The starting design is an antibody Fv directed at the exonuclease domain of human ISG20L2 (UniProt Q9H9L3).

Target: PRKMVAIDCEMVGTGPKGHVSSLARCSIVNYNGDVLYDEYILPPCHIVDYRTRWSGIRKQHMVNATPFKIARGQILKILTGKIVVGHAIHNDFKALQYFHPKSLTRDTSHIPPLNRKADCPENATMSLKHLTKKLLNRDIQVGKSGHSSVEDAQATMELYKLVEVEWEEHLARNPP

Starting design: VH: QVQLVQSGAEVKKPGASVKVSCKASGYTFTSYDMHWVRQAPGQGLEWVGWINPYTGLEAYAQKFRGRVTMTRDTSISTAYMELSRLRSDDTAVYYCARSGGWYYDQGPRFDPWGRGTLVTVSS VL: QAVLTQPPSVSGAPGQRVTISCTGSSSDIGLGYEVHWYQQLPGTAPKLLIYENSNRPSGVPDRFSGSKSGTSASLAITGLQAEDEADYYCQSYDSSLEGWVFGGGTQLTVL

In silico complex, binder last:
């Protein structure tokens, strides 16, 4: 089978006025949507804003969370050598302080054929929630308790599968 | 314009420590990683390590772990590399270099470089 | 020993084409990590020449080009000029070493 994973991260606010996004949860799923990794992560900086409404992160989640440096090592070991799928994935890599090879990166927020299938402008940046509703007939990120990074990673993989053949061929002809 | 201005040359005895500074200007210091690379006389480039100036996360090449510490002071946009227990084979020019690389669309690459700081270790 | 292997020297006459190879492994270039090239003129700091395999920063002439295939990369310089006489280094990331790695450098002599 193809070595492909999907990743989704939840961030909290650190730094001045809580404006910096720091990793506080990461979920990784395989091609079939099985969970390979799902951990709460303690940022190396003081948390100013848990951003709970979107992140789902609360103070209690940080009590036994894996320290960032250790979690980062575990996550990078999983990602190394694999095609990594995400939605607005640059934010996930930024939070991990990591650069995955562009040739092995797939970003569902920037795939024109996926937007076309959703009847969206090809160059628009569409939310994961919107694409998932339009193309998978599924509601994610429901309620006010925050997003589930497992749910979001699984949705991201399913969306990519809709365009996988076309997009992999495109990238083979037009290497990044 | 983007500049990296390094501290001046140092002469040290074996067993001492040296701390080299790299002051950044012309860009947002905390938005880019800072790397340190050394070059012994007549030799090639050798990566020493890096620091994320926003979070303070650092990583070092295996050869230097236990002897090198990279820090920064964001209030003056300055990165530091301290190397302890100096030996004669630590004699080198030490460069700082900015990486654009934690932004996905820019990729990792070293640009610009400082002019280098010669550290000479002799008895 | 440099992690990435480059020839120690190359030479060419003015106007000629030269290539400089950079050979890595399955844990760096072969894993998909991009290759960057630096030019170091005598007595100066290195300067970015090529990034992400083949891209030229502003100010670098188009007679410099880069490519990557498999575990190797190549820098080509056409229309060789006297000012191209310098040392050239390739760079990538190596996952097994968990760090940035350089080639040993290639001294280009313009004849």
């Amino acid at each position: 089978p193809r070595k492909m994973v999907a990743i989704d991260c939840e961030m909290v606010g650190t730094g001045p006025k809580g404006h910096v996004s720091s990793l506080a949860r990461c979920s990784i799923v395989n091609y079939n949507g099985d969970v390979l990794y799902d951990e709460y992560i303690l940022p190396p900086c003081h948390i100013v804003d848990y951003r709970t409404r979107w992140s789902g992160i609360r103070k209690q989640h940080m009590v036994n969370a894996t320290p960032f440096k250790i979690a980062r090592g575990q996550i990078l070991k999983i990602l190394t050598g694999k095609i990594v799928v995400g939605h607005a994935i640059h934010n996930d890599f930024k939070a991990l302080q990591y650069f995955h090879p562009k040739s092995l990166t797939r970003d569902t927020s920037h795939i024109p054929p996926l937007n076309r299938k959703a009847d969206c402008p090809e160059n628009a940046t569409m939310s994961l929630k919107h694409l998932t509703k339009k193309l998978l007939n599924r509601d994610i990120q429901v309620g006010k308790s925050g997003h589930s990074s497992v749910e979001d990673a699984q949705a991201t993989m399913e969306l990519y599968k809709l365009v996988e053949v076309e997009w992999e061929e495109h990238l083979a002809r037009n290497p990044p | 314009q983007v500049q990296l201005v390094q501290s001046g040359a140092e002469v040290k005895k074996p067993g001492a420590s040296v701390k080299v500074s790299c002051k950044a200007s012309g860009y947002t210091f905390t938005s880019y990683d800072m790397h340190w690379v050394r070059q012994a006389p007549g030799q090639g480039l050798e990566w020493v390590g890096w620091i994320n100036p926003y979070t303070g996360l650092e990583a070092y090449a295996q050869k230097f772990r236990g002897r090198v510490t990279m820090t920064r002071d964001t209030s003056i946009s300055t990165a530091y590399m301290e190397l302890s227990r100096l030996r004669s084979d630590d004699t080198a020019v030490y460069y700082c270099a900015r990486s654009g690389g934690w932004y996905y669309d820019q990729g990792p690459r070293f640009d610009p470089w400082g002019r280098g700081t010669l550290v000479t270790v002799s008895s | 020993q440099a992690v990435l292997t480059q020839p120690p020297s190359v030479s060419g006459a003015p106007g000629q084409r030269v290539t400089i190879s950079c050979t890595g492994s399955s844990s760096d270039i072969g894993l998909g990590y991009e290759v960057h090239w630096y030019q170091q003129l005598p007595g100066t700091a290195p300067k970015l020449l090529i990034y992400e395999n083949s891209n030229r920063p502003s100010g670098v002439p188009d007679r410099f080009s880069g490519s990557k295939s498999g575990t190797s990369a190549s820098l080509a310089i056409t229309g060789l000029q006297a000012e191209d006489e310098a040392d050239y280094y390739c760079q990538s990331y190596d996952s097994s070493l968990e760090g940035w790695v350089f080639g040993g450098g290639t001294q280009l002599t313009v004849l």

All structures and binding changes here are computed predictions, not experimental observations. Binder residues carry H: (heavy chain) or L: (light chain), and target residues have no prefix. Numbering is sequential along each chain.

In heavy CDR2, H:Trp50, H:Tyr54 and H:Leu57 rest on Gln97, Val20 and Phe68, respectively. Heavy CDR3 sets H:Trp102 against Lys94 and H:Pro108 against Phe99. On the light side, L:Leu31 meets Gly81, and L:Tyr33 hydrogen-bonds to Tyr98 and lies against Pro101. Lys102 is held by a hydrogen bond between its backbone and L:Glu34, and by a salt bridge with L:Glu52.

## Variant 1: H:Trp50 to Thr

The CDR2 tryptophan lies against Gln97. Does threonine improve binding?

Result: No, predicted binding is far worse. The variant has no reliable placement on the target, probably because threonine cannot replace the broad indole surface.

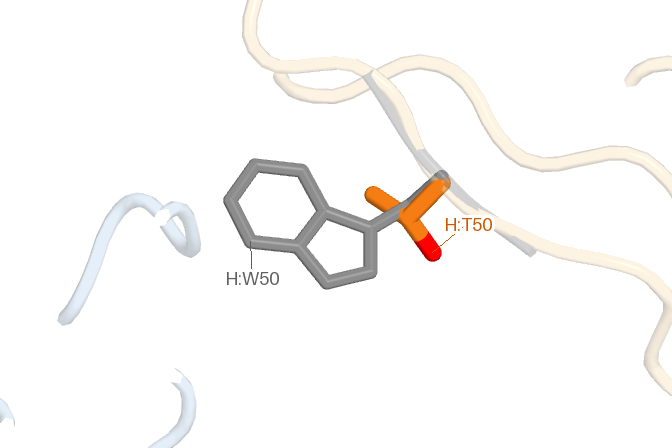
H:Trp50 to Thr, with the old binder overlaid on the new pose, the old side chain gray and the new orange; target residues, otherwise blue, are too distant to draw. These views use one predicted model apiece and draw its polar contacts as dashes; the text counts only contacts that most of the models share.

## Variant 2: H:Gly101 to Thr

This CDR3 glycine only brushes Phe99. Will threonine let the binder engage more strongly?

Result: Yes, stronger binding is predicted, and this becomes the current lead. H:Thr101 makes no consistent target contact, so the contacts leave the gain unexplained.

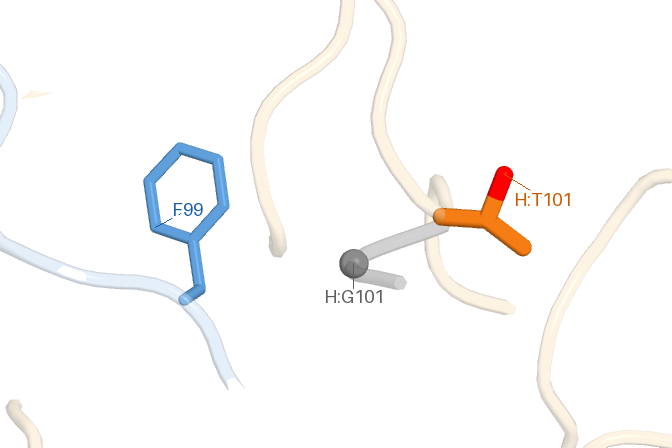
H:Gly101 to Thr, with target Phe99.

## Variant 3: L:Gly32 to Tyr

This CDR1 glycine grazes Pro101 and Ser103. Is tyrosine a good or bad idea for binding?

Result: A bad idea; predicted binding drops sharply. The binder's position becomes uncertain, perhaps because the ring has no room here.

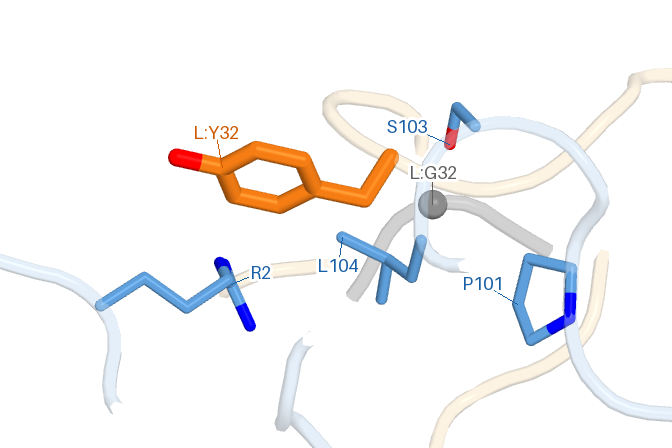
L:Gly32 to Tyr, with target Arg2, Pro101, Ser103 and Leu104.

## Variant 4: L:Gly32 to Ala

The same glycine beside Pro101 and Ser103 gains just a methyl group. Is this variant worth synthesizing for tighter binding?

Result: No, it is expected to bind far worse, again without a dependable pose. Since small and large replacements both fare badly, the site may need glycine's tight fit or unusual backbone angles.

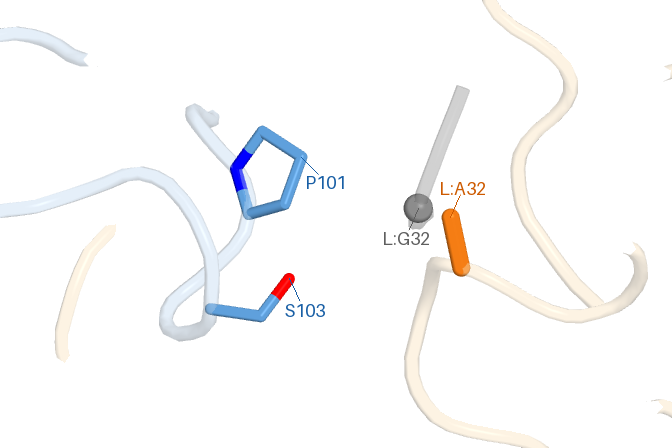
L:Gly32 to Ala, with target Pro101 and Ser103.

## Variant 5: H:Trp102 to Tyr

In the current lead, this CDR3 tryptophan contacts Phe93, Lys94 and Tyr98. Does tyrosine weaken the interaction?

Result: No, the modelled interaction tightens, and the edit joins H:Thr101 in the current lead. H:Tyr102 settles against His90, while H:Thr101 now reaches Lys94 and L:Trp100 reaches Phe99. The smaller ring may let the loop sit better along the target helix.

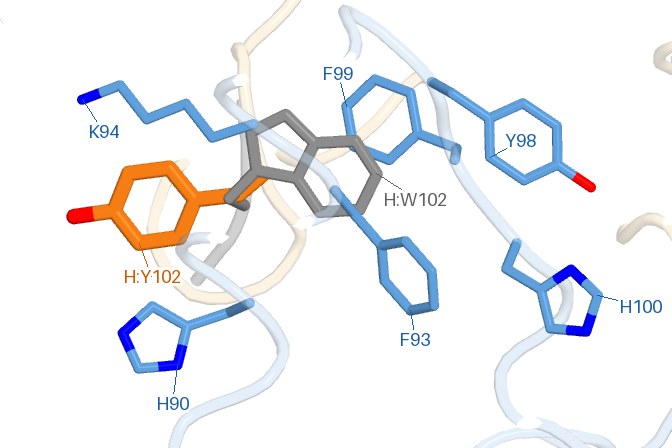
H:Trp102 to Tyr, with target residues including His90, Phe93, Lys94 and Tyr98.

## Variant 6: H:Pro108 to Lys

This CDR3 proline rests on Phe99. Would lysine be a step backward?

Result: Yes, predicted binding worsens greatly, and no convincing complex emerges. A flexible, charged side chain probably substitutes poorly for a nonpolar ring that also constrains the loop.

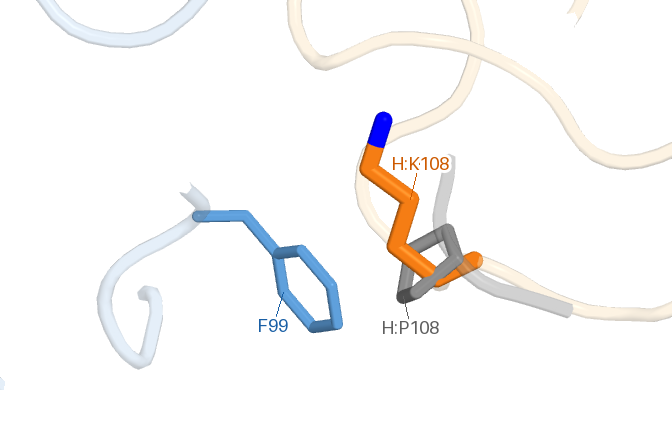
H:Pro108 to Lys, with target Phe99.

## Variant 7: H:Gly100 to Asn

This CDR3 glycine has only faint contact with Phe99. Does asparagine improve binding?

Result: No, computed binding is much worse, and the pose is unresolved. So faint a contact hardly explains this; the added side chain may distort the loop.

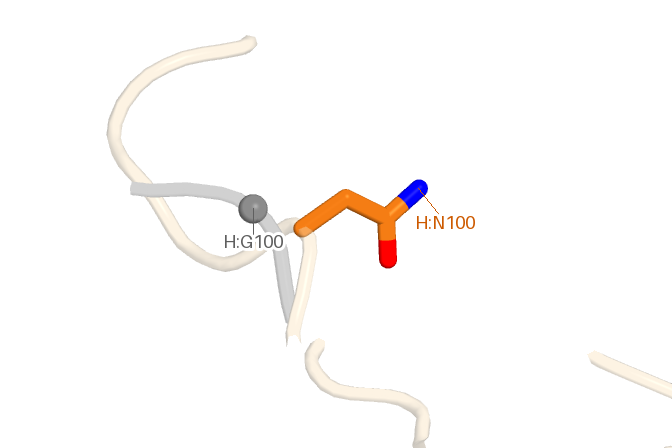
H:Gly100 to Asn, with no target residue near enough to draw.

## Variant 8: H:Asp33 to His and H:Pro108 to Ala

The CDR1 aspartate skims Gln97, and the proline sits on Phe99. Will this pair engage the target more strongly?

Result: No, far less strongly in the prediction. Both new residues keep those contacts. H:Asn52 gains packing and a hydrogen bond with Gln97, and H:Tyr54 hydrogen-bonds to the Gly15 backbone, but H:Trp50 loses Gln97 and H:Leu57 loses Pro44. The lost packing may outweigh the gains, though neither edit can be blamed alone.

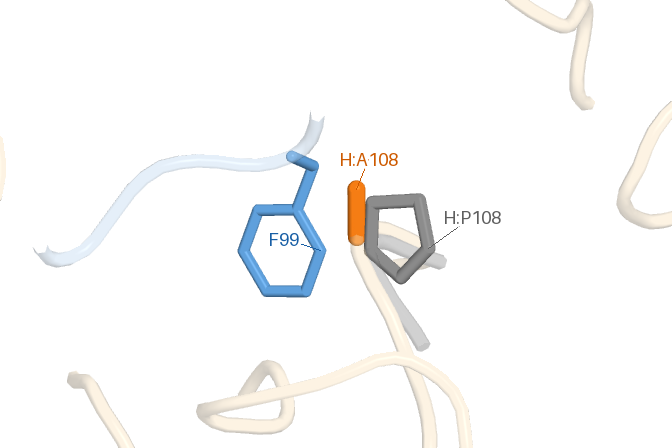
H:Pro108 to Ala, with target Phe99.

## Variant 9: H:Tyr54 to Ile and L:Ser95 to Thr

The tyrosine covers Val20, while the serine, in light CDR3, just reaches Thr80. Good idea or bad?

Result: Bad; predicted affinity falls steeply. H:Ile54 keeps Val20, and L:Thr95 presses against Thr80. H:Trp50 adds Tyr98, and H:Tyr102 adds Ile89 and Phe93. However, H:Glu58 loses a salt bridge with Lys69, and H:Tyr103 leaves Phe99. Those losses may dominate, but the two edits' effects cannot be separated.

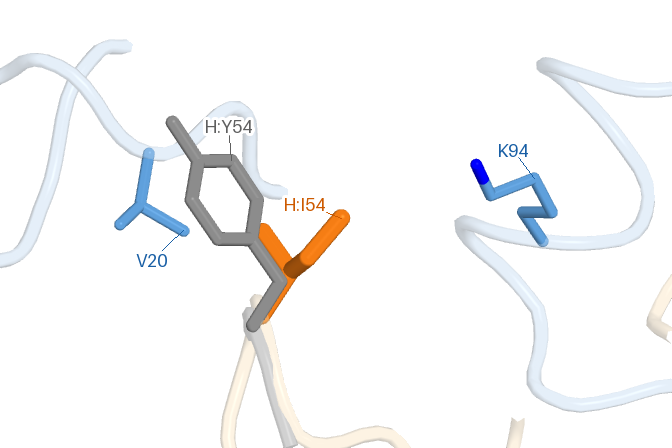
H:Tyr54 to Ile, with the old binder overlaid on the new pose beside target Val20 and Lys94.

## Variant 10: L:Glu34 to Arg

This CDR1 glutamate hydrogen-bonds to the Lys102 backbone. Is the arginine variant worth making for tighter binding?

Result: No, much weaker binding is expected, with no trustworthy pose. Arginine removes a hydrogen-bond acceptor, and its positive charge probably repels Lys102.

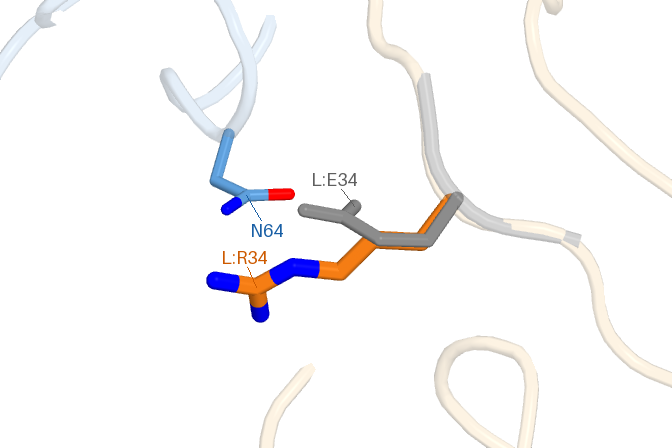
L:Glu34 to Arg, with the old binder overlaid on the new pose beside target Asn64.

## Variant 11: H:Asp33 to Tyr and H:Ala59 to Phe

The aspartate lightly touches Gln97, and the CDR2 alanine has no stable target partner. Do these edits weaken the interaction?

Result: No, it is predicted to tighten, and both enter the current lead. H:Tyr33 lies against Gln97 and Phe99, and H:Phe59 against Lys69 and Arg72, although H:Leu57 loses Pro44. The rings plausibly fill unused space, and aromatic faces suit lysine and arginine side chains. Neither edit earns the credit alone.

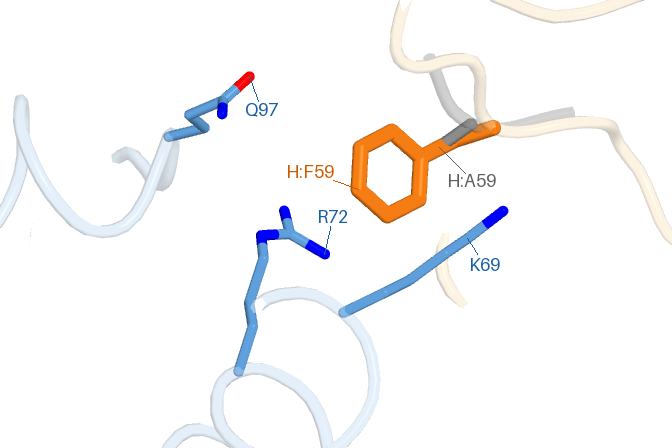
H:Ala59 to Phe, with target Lys69, Arg72 and Gln97.

## Variant 12: H:Phe59 to Ala and H:Tyr102 to Arg

The phenylalanine contacts Lys69 and Arg72, and the tyrosine now contacts His90 and Lys94. Would this pair be a step backward?

Result: Yes, a large one in predicted binding, leaving the pose in doubt. Two rings disappear, and arginine may be repelled by Lys94; either edit could be responsible.

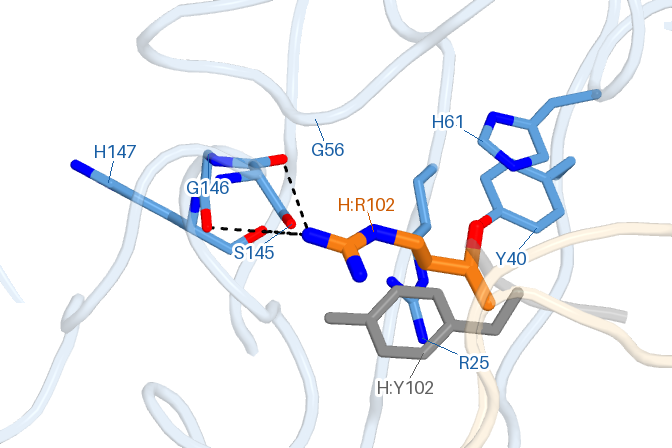
H:Tyr102 to Arg, with the old binder overlaid on the new pose among target residues including Arg25, Tyr40, His61 and His147.

## Variant 13: H:Phe59 to Ala and L:Tyr33 to Lys

The phenylalanine meets Lys69 and Arg72. The tyrosine hydrogen-bonds to Tyr98 and nestles against it and Pro101. Does replacing both improve binding?

Result: No, modelled binding is far worse, with no clear docking position. Lost aromatic packing is a likely cause, but each edit's share is unknown.

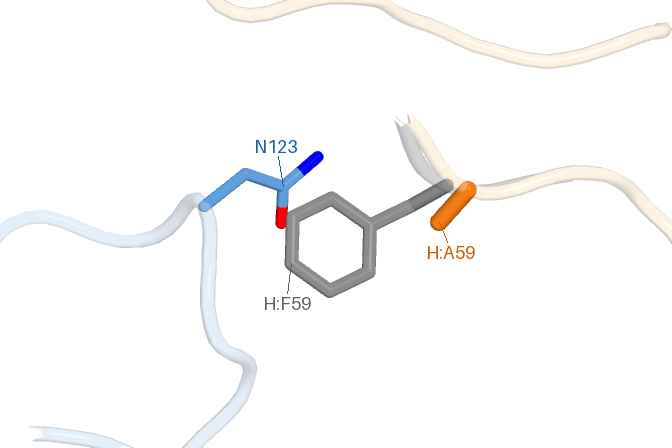
H:Phe59 to Ala, with the old binder overlaid on the new pose beside target Asn123.

## Variant 14: L:Leu31 to Gln

This CDR1 leucine leans on Gly81. Will glutamine engage the target more strongly?

Result: No, predicted binding is about the same, so the current lead keeps leucine. L:Gln31 contacts Thr80 and Gly81, while H:Tyr104 shifts from His90 to His110. The site seems to tolerate a polar side chain of similar size.

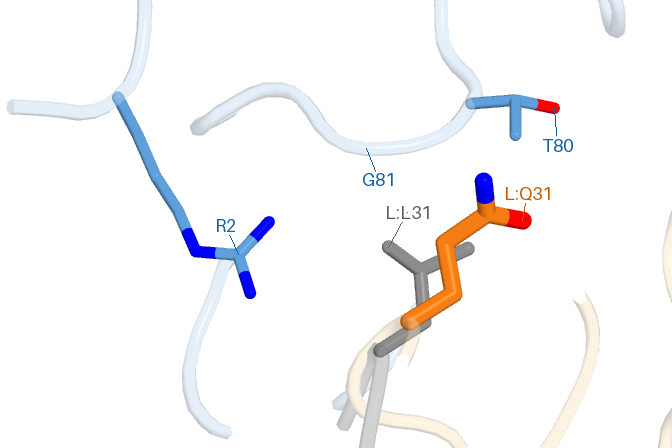
L:Leu31 to Gln, with target Arg2, Thr80 and Gly81.

## What the predictions favor

Variant 11 is the best overall and is predicted to bind far better than the start. It carries H:Asp33 to Tyr, H:Ala59 to Phe, H:Gly101 to Thr and H:Trp102 to Tyr, and its interface is modelled with confidence.

Final design: VH: QVQLVQSGAEVKKPGASVKVSCKASGYTFTSYYMHWVRQAPGQGLEWVGWINPYTGLEFYAQKFRGRVTMTRDTSISTAYMELSRLRSDDTAVYYCARSGTYYYDQGPRFDPWGRGTLVTVSS VL: QAVLTQPPSVSGAPGQRVTISCTGSSSDIGLGYEVHWYQQLPGTAPKLLIYENSNRPSGVPDRFSGSKSGTSASLAITGLQAEDEADYYCQSYDSSLEGWVFGGGTQLTVL

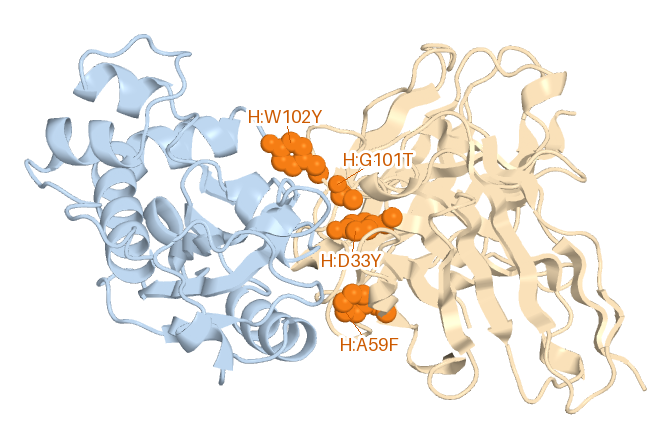
The final complex, with the target pale blue, the binder pale orange and side chains that differ from the start as orange spheres.

The predictions favor rings around the target stretch from His90 to Pro101: H:Tyr102 on His90 and Lys94, H:Trp50 and H:Tyr33 on Gln97, H:Pro108 on Phe99, and L:Tyr33 on Tyr98 and Pro101. H:Phe59 extends the interface to Lys69 and Arg72, though evidence for it and for both position-33 tyrosines comes only from paired edits. Tyrosine is preferred to tryptophan at H:102, and threonine to glycine at H:101. Acidic L:Glu34 and L:Glu52 complement Lys102, while L:31 accepts leucine or glutamine.

The predictions argue against adding side chains at L:Gly32 or H:Gly100, trading interface rings for small or charged residues, and placing positive charge beside Lys102.